Engineer: The target is a bacterial tautomerase family protein. Its site consists mostly of loops, with some helical surface and a little strand. The binder is a 76-residue minibinder.

Target sequence: MAQIVVYGVDAVLRKRVGALSDAIHSAAIEALGLPGDKRFHRFVPLERELFLAPPDRSDDYTIVEVSLFAGRSADVKKRFLRLLSERVSALGIAPADLEVTLTETPRENWLIRGLPADELTLPYRVALS

Starting binder: GPFEDLAKTPEEALNELDAFVLDQLAALDGTTTRAAKEERLRMFMARKEAIRRRFGDEPEEDLQAAEAVLRKAFFG

Modelled complex:
Amino acid sequence: MAQIVVYGVDAVLRKRVGALSDAIHSAAIEALGLPGDKRFHRFVPLERELFLAPPDRSDDYTIVEVSLFAGRSADVKKRFLRLLSERVSALGIAPADLEVTLTETPRENWLIRGLPADELTLPYRVALS
Amino acid sequence: GPFEDLAKTPEEALNELDAFVLDQLAALDGTTTRAAKEERLRMFMARKEAIRRRFGDEPEEDLQAAEAVLRKAFFG
Repeated sequence: MAQIVVYGVDAVLRKRVGALSDAIHSAAIEALGLPGDKRFHRFVPLERELFLAPPDRSDDYTIVEVSLFAGRSADVKKRFLRLLSERVSALGIAPADLEVTLTETPRENWLIRGLPADELTLPYRVALS
Repeated sequence: GPFEDLAKTPEEALNELDAFVLDQLAALDGTTTRAAKEERLRMFMARKEAIRRRFGDEPEEDLQAAEAVLRKAFFG
């Protein structure tokens, strides 16, 4: 499970919602193994005066905040970040204009369909926890 | 798949597989089509085969248990 929020400049971001959502989702499928048939994306267009950035950022400046289940290695998460960067760059957004954060949350700290997410499955590993 | 090239031990690979399985089940509900369940299972089988190819028999019991959980959840 991943919950994703994207921030950008109003008119610029609105023109790219579909393309950005597809770039994020395809990278998440390939690198993280997220289910291809469901995505949880929110786009927050901001007026320029409400979206402050250093002067070396353009109007293409885009922030992606990703909340995901904990448990993946640093190498897998870095692969996701690199793949996302490649696919967003293919949309014409320079690497300097994309910033991404990953926030890992333990499964027991997620509420999904009325349950803590650690209660959605039974343990199946034989190894002692 | 590229995920098997990153895991260094059978335990790391199984931890990644556990996260994968949880993602498939957390996004499983009454709107999930049979075609979507079949695609999710194909993704799992590719990961299972990649782990088996790299680490042999050591993870086999856990691989079979993970598969059984997904098949039961998807198809009864």

Analyst: The structures, and every verdict on whether binding rises, falls or holds, are computed rather than measured. The binder lays its first helix across the site, supported by its other two. Each mutant is compared with the baseline, meaning the best design so far.

Engineer: Is the binder's G1H mutant better, worse or the same as the baseline?

Analyst: About the same, by prediction. The N-terminal glycine has no lasting contact, while histidine rests against target E30 and R79 and hydrogen-bonds to the latter. These contacts bring no clear benefit, so glycine stays.

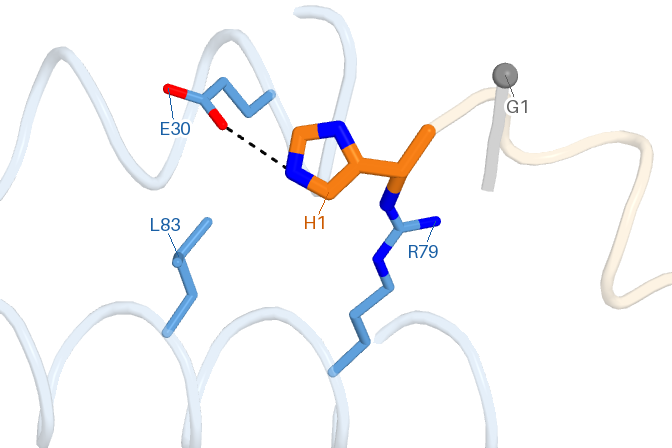
G1H beside target E30, R79 and L83, with the old side chain gray, the new one orange and target residues blue. The close-ups each come from a single predicted structure, whose polar contacts are dashed; only those that persist from model to model count as bonds in the text.

Engineer: Does A26Y with D29Q enhance binding?

Analyst: No, predicted binding falls sharply. In the first helix, alanine fits against target M1 and F69. Tyrosine leaves M1 and reaches target R107, A117, L120 and L122, while binder L22 and L25 lose contacts. In the following loop, glutamine reduces a salt bridge with target K38 to a hydrogen bond. Crowding, the lost charge or both could be responsible.

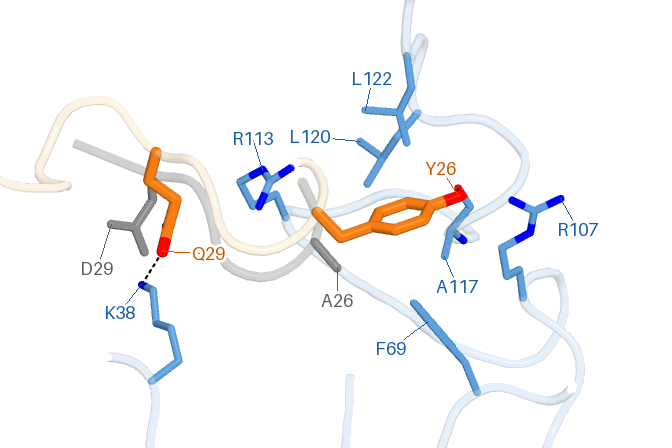
A26Y and D29Q with target K38, F69, R107, R113, A117, L120 and L122.

Engineer: How does Q24W alter the interaction?

Analyst: The modelled interaction is diminished. This first-helix glutamine lies against target P35 and hydrogen-bonds to the backbone of G33. Tryptophan keeps the proline contact but loses the bond, which may explain the drop.

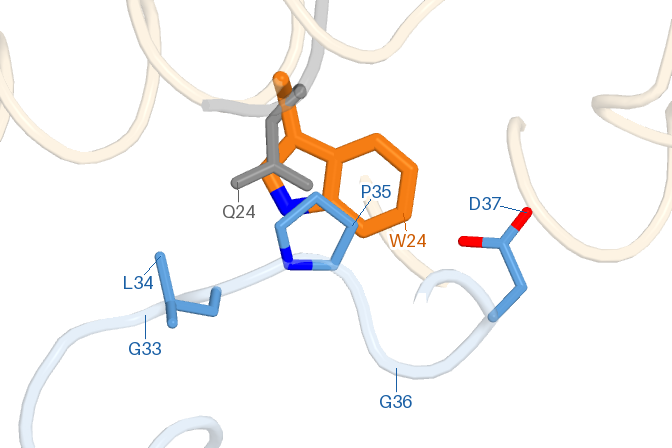
Q24W beside the target loop from G33 to D37.

Engineer: Say whether L25E raises binding.

Analyst: It doesn't; predicted binding is flat. Both residues touch target T121 from the first helix and bond to R113 through their backbone. Glutamate adds a hydrogen bond to T121, perhaps only repaying the cost of shedding water. Leucine stays.

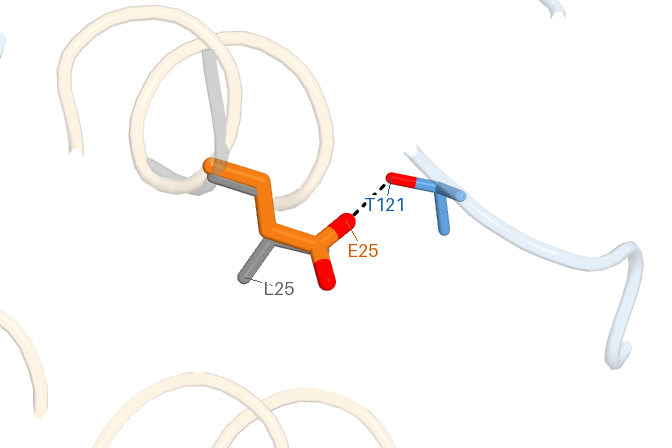
L25E next to target T121.

Engineer: Is L28V better, worse or the same?

Analyst: The same, as computed, so it isn't kept. This loop residue bonds to target R113 through its backbone, which valine does too. Binder L22, L25 and A26 lose some contacts without evident cost.

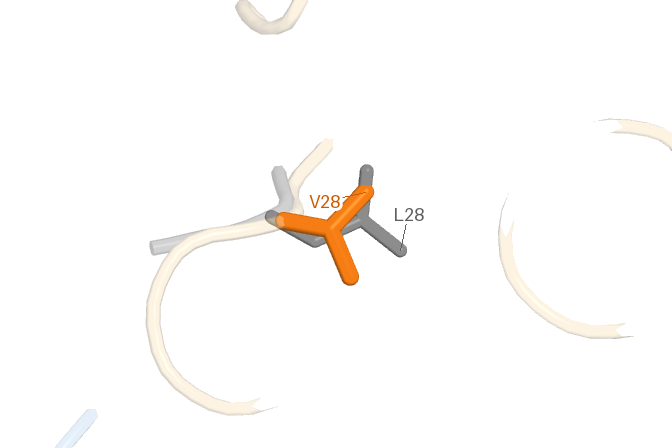
L28V, with no target residue near enough to draw.

Engineer: Does A19Y enhance binding?

Analyst: Yes, it enhances predicted binding and becomes the baseline. From the first helix, alanine touches only target R72. Tyrosine also covers A70 and G71 and hydrogen-bonds to the backbone of A70, while binder N15 gains a bond to target G71. Fuller coverage of this loop plausibly helps.

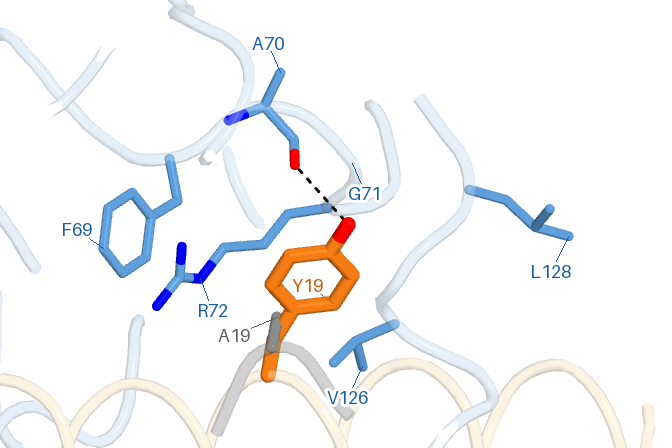
A19Y with target F69 through R72, V126 and L128.

Engineer: What does Q24L do to the interaction?

Analyst: It greatly weakens it in the prediction. Leucine still meets target P35, but its hydrocarbon side chain cannot hydrogen-bond to G33. Binder Y19 and N15 also lose their bonds to the target backbone, which may deepen the loss.

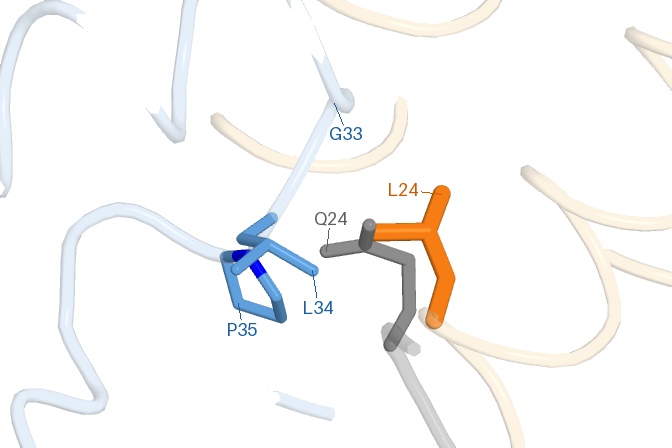
Q24L beside target G33, L34 and P35.

Engineer: Does M43R raise binding?

Analyst: It does, by prediction, and joins A19Y in the baseline. Methionine in the second helix only grazes target I29, G33 and L34. Arginine hydrogen-bonds to the backbones of I29 and L34. Backbone carbonyls accept hydrogen bonds, so a long donor probably suits this spot.

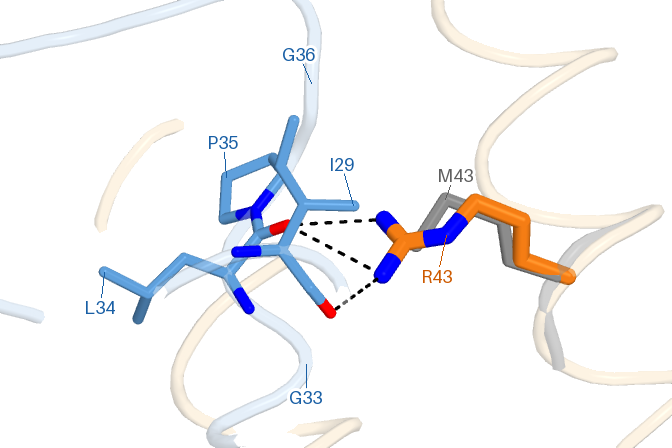
M43R with target I29 and G33 through G36.

Engineer: How does Q24N compare with the baseline?

Analyst: Predicted binding is about the same. Asparagine is shorter, yet keeps both the bond to target G33 and the contact with P35. That supports the idea that the hydrogen bond is what tryptophan and leucine lack. Glutamine stays.

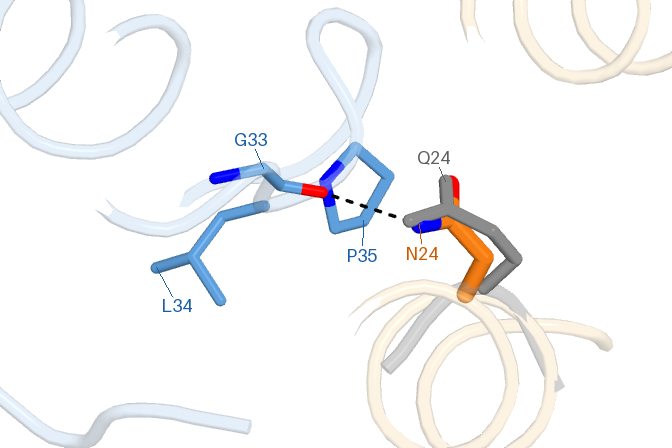
Q24N beside target G33, L34 and P35.

Engineer: Does Y19F with R40Y improve binding?

Analyst: No, it reduces computed binding. Phenylalanine still covers target F69 through R72 but has no hydroxyl to bond to A70. In the second helix, tyrosine keeps arginine's contact with target P35 but trades the salt bridge with D37 for a hydrogen bond. Binder E16 also loses its salt bridge to target R72. Neither replacement can be blamed alone.

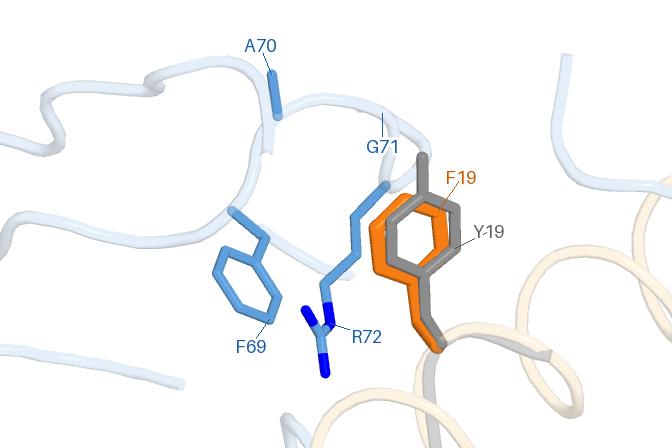
Y19F against target F69, A70, G71 and R72.

Engineer: State how Q64E alters the interaction.

Analyst: It leaves the modelled interaction essentially unaltered and is set aside. Neither residue at this third-helix position keeps in contact with the target.

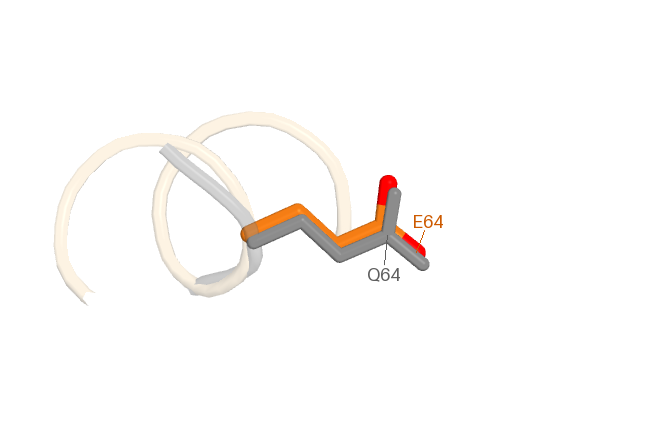
Q64E, with no target residue within drawing range.

Engineer: Say whether Y19V with L28D raises binding.

Analyst: It does in the prediction, and both enter the baseline. Valine keeps target G71 and R72 but gives up F69 and A70. Aspartate retains leucine's backbone bond to target R113, and its charge may complement that arginine. Elsewhere, binder K8 gains a salt bridge with target D75, while binder E16 loses one with R72. The contacts don't settle which replacement helps.

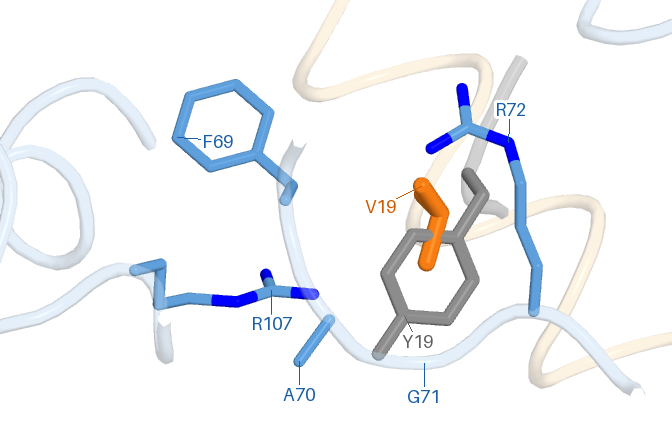
Y19V with target F69 through R72 and R107.

Engineer: Is R47K better, worse or the same?

Analyst: The same, as modelled. Arginine in the second helix only brushes target I29 and G33, and lysine has no persistent contact, so there seems little to lose. Arginine stays.

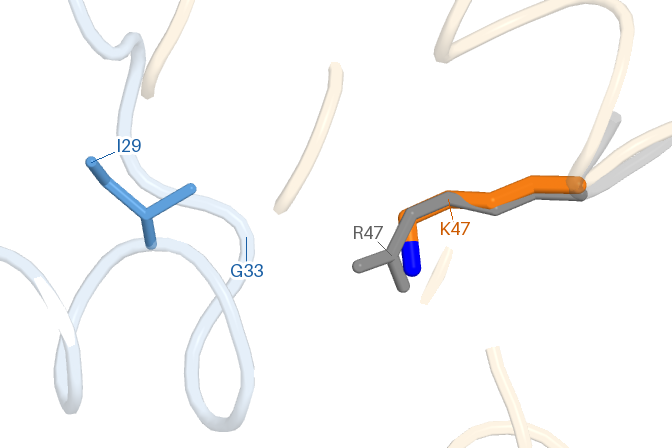
R47K near target I29 and G33.

Engineer: Does Q24H enhance binding?

Analyst: No, it is expected to reduce it. Histidine keeps target P35 but misses the bond to G33. Its ring can donate hydrogen bonds, so polarity alone seems insufficient without suitable geometry.

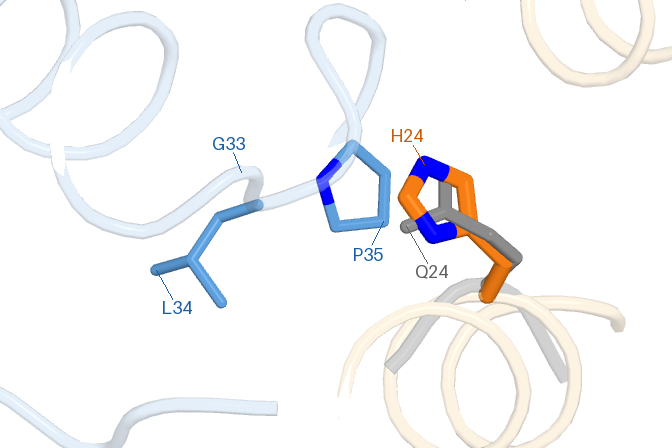
Q24H beside target G33, L34 and P35.

Engineer: How does D28Q change the interaction?

Analyst: The predicted interaction is diminished. The backbone bond to target R113 survives, so the contacts don't explain it. Glutamine does remove a negative charge near that arginine, which suggests an electrostatic role for aspartate.

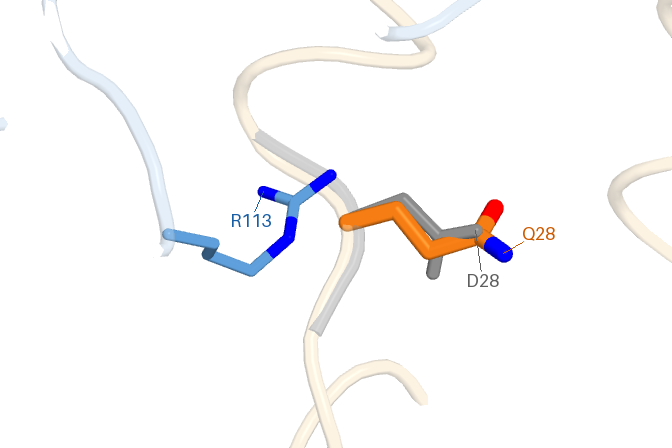
D28Q next to target R113.

Engineer: Does A27G with D28Y raise binding?

Analyst: It doesn't; it lowers computed binding. At the end of the first helix, glycine swaps alanine's packing against target K38 for a backbone hydrogen bond. Tyrosine keeps the backbone bond to target R113, and binder K8 loses its salt bridge with target D75. The missing charge at 28 may matter again, though glycine could also loosen the helix.

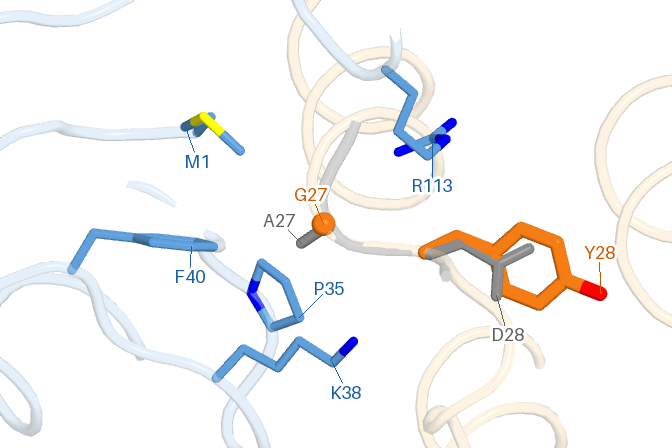
A27G and D28Y with target M1, P35, K38, F40 and R113.

Engineer: Is L14M better, worse or the same as the baseline?

Analyst: About the same, by prediction, so leucine stays. Methionine at this first-helix position keeps the packing and backbone bond with target R125, and loses L128 without apparent penalty.

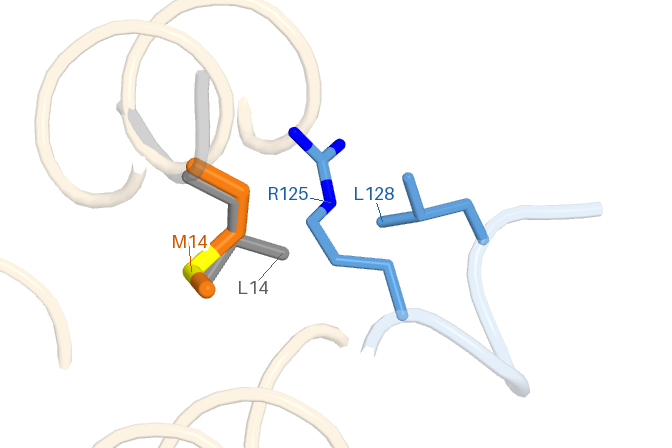
L14M with target R125 and L128.

Engineer: Which design is best overall?

Analyst: The one carrying A19V, L28D and M43R, which is predicted to bind far better than the start, with a confidently modelled interface.

Final binder: GPFEDLAKTPEEALNELDVFVLDQLAADDGTTTRAAKEERLRRFMARKEAIRRRFGDEPEEDLQAAEAVLRKAFFG

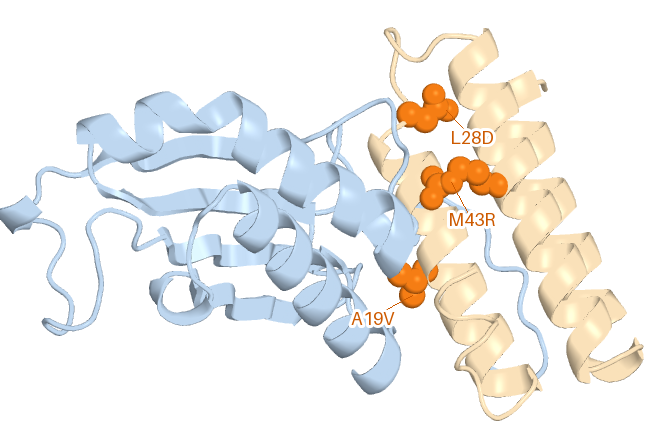
The whole final complex, with the target pale blue, the binder pale orange and side chains that differ from the start as orange spheres.

Engineer: What does this target want from a binder?

Analyst: The predictions favor hydrogen bonds to the target backbone between I29 and L34, supplied by an amide, glutamine or asparagine, at binder position 24 and arginine at 43. They favor aspartate at 28, near target R113. At 19, facing target G71 and R72, tyrosine beats alanine, and valine does better still when paired with that aspartate.

The first helix carries much of the remaining interface. Binder L22 and A26 sit against target F69, while binder D18, D23 and nearby D29 pair with target R107, R72 and K38. From the other helices, binder R40 and D62 pair with target D37 and R125, and small nonpolar side chains meet target Y124. None of these is varied alone, so their individual worth is uncertain.

The predictions argue against tryptophan, leucine or histidine at 24 and against exchanging aspartate for glutamine at 28. They also disfavor the pairs A26Y with D29Q, Y19F with R40Y, and A27G with D28Y. Extra contacts at 1 and 25 leave predicted binding flat, so a new contact alone is weak evidence of a better binder.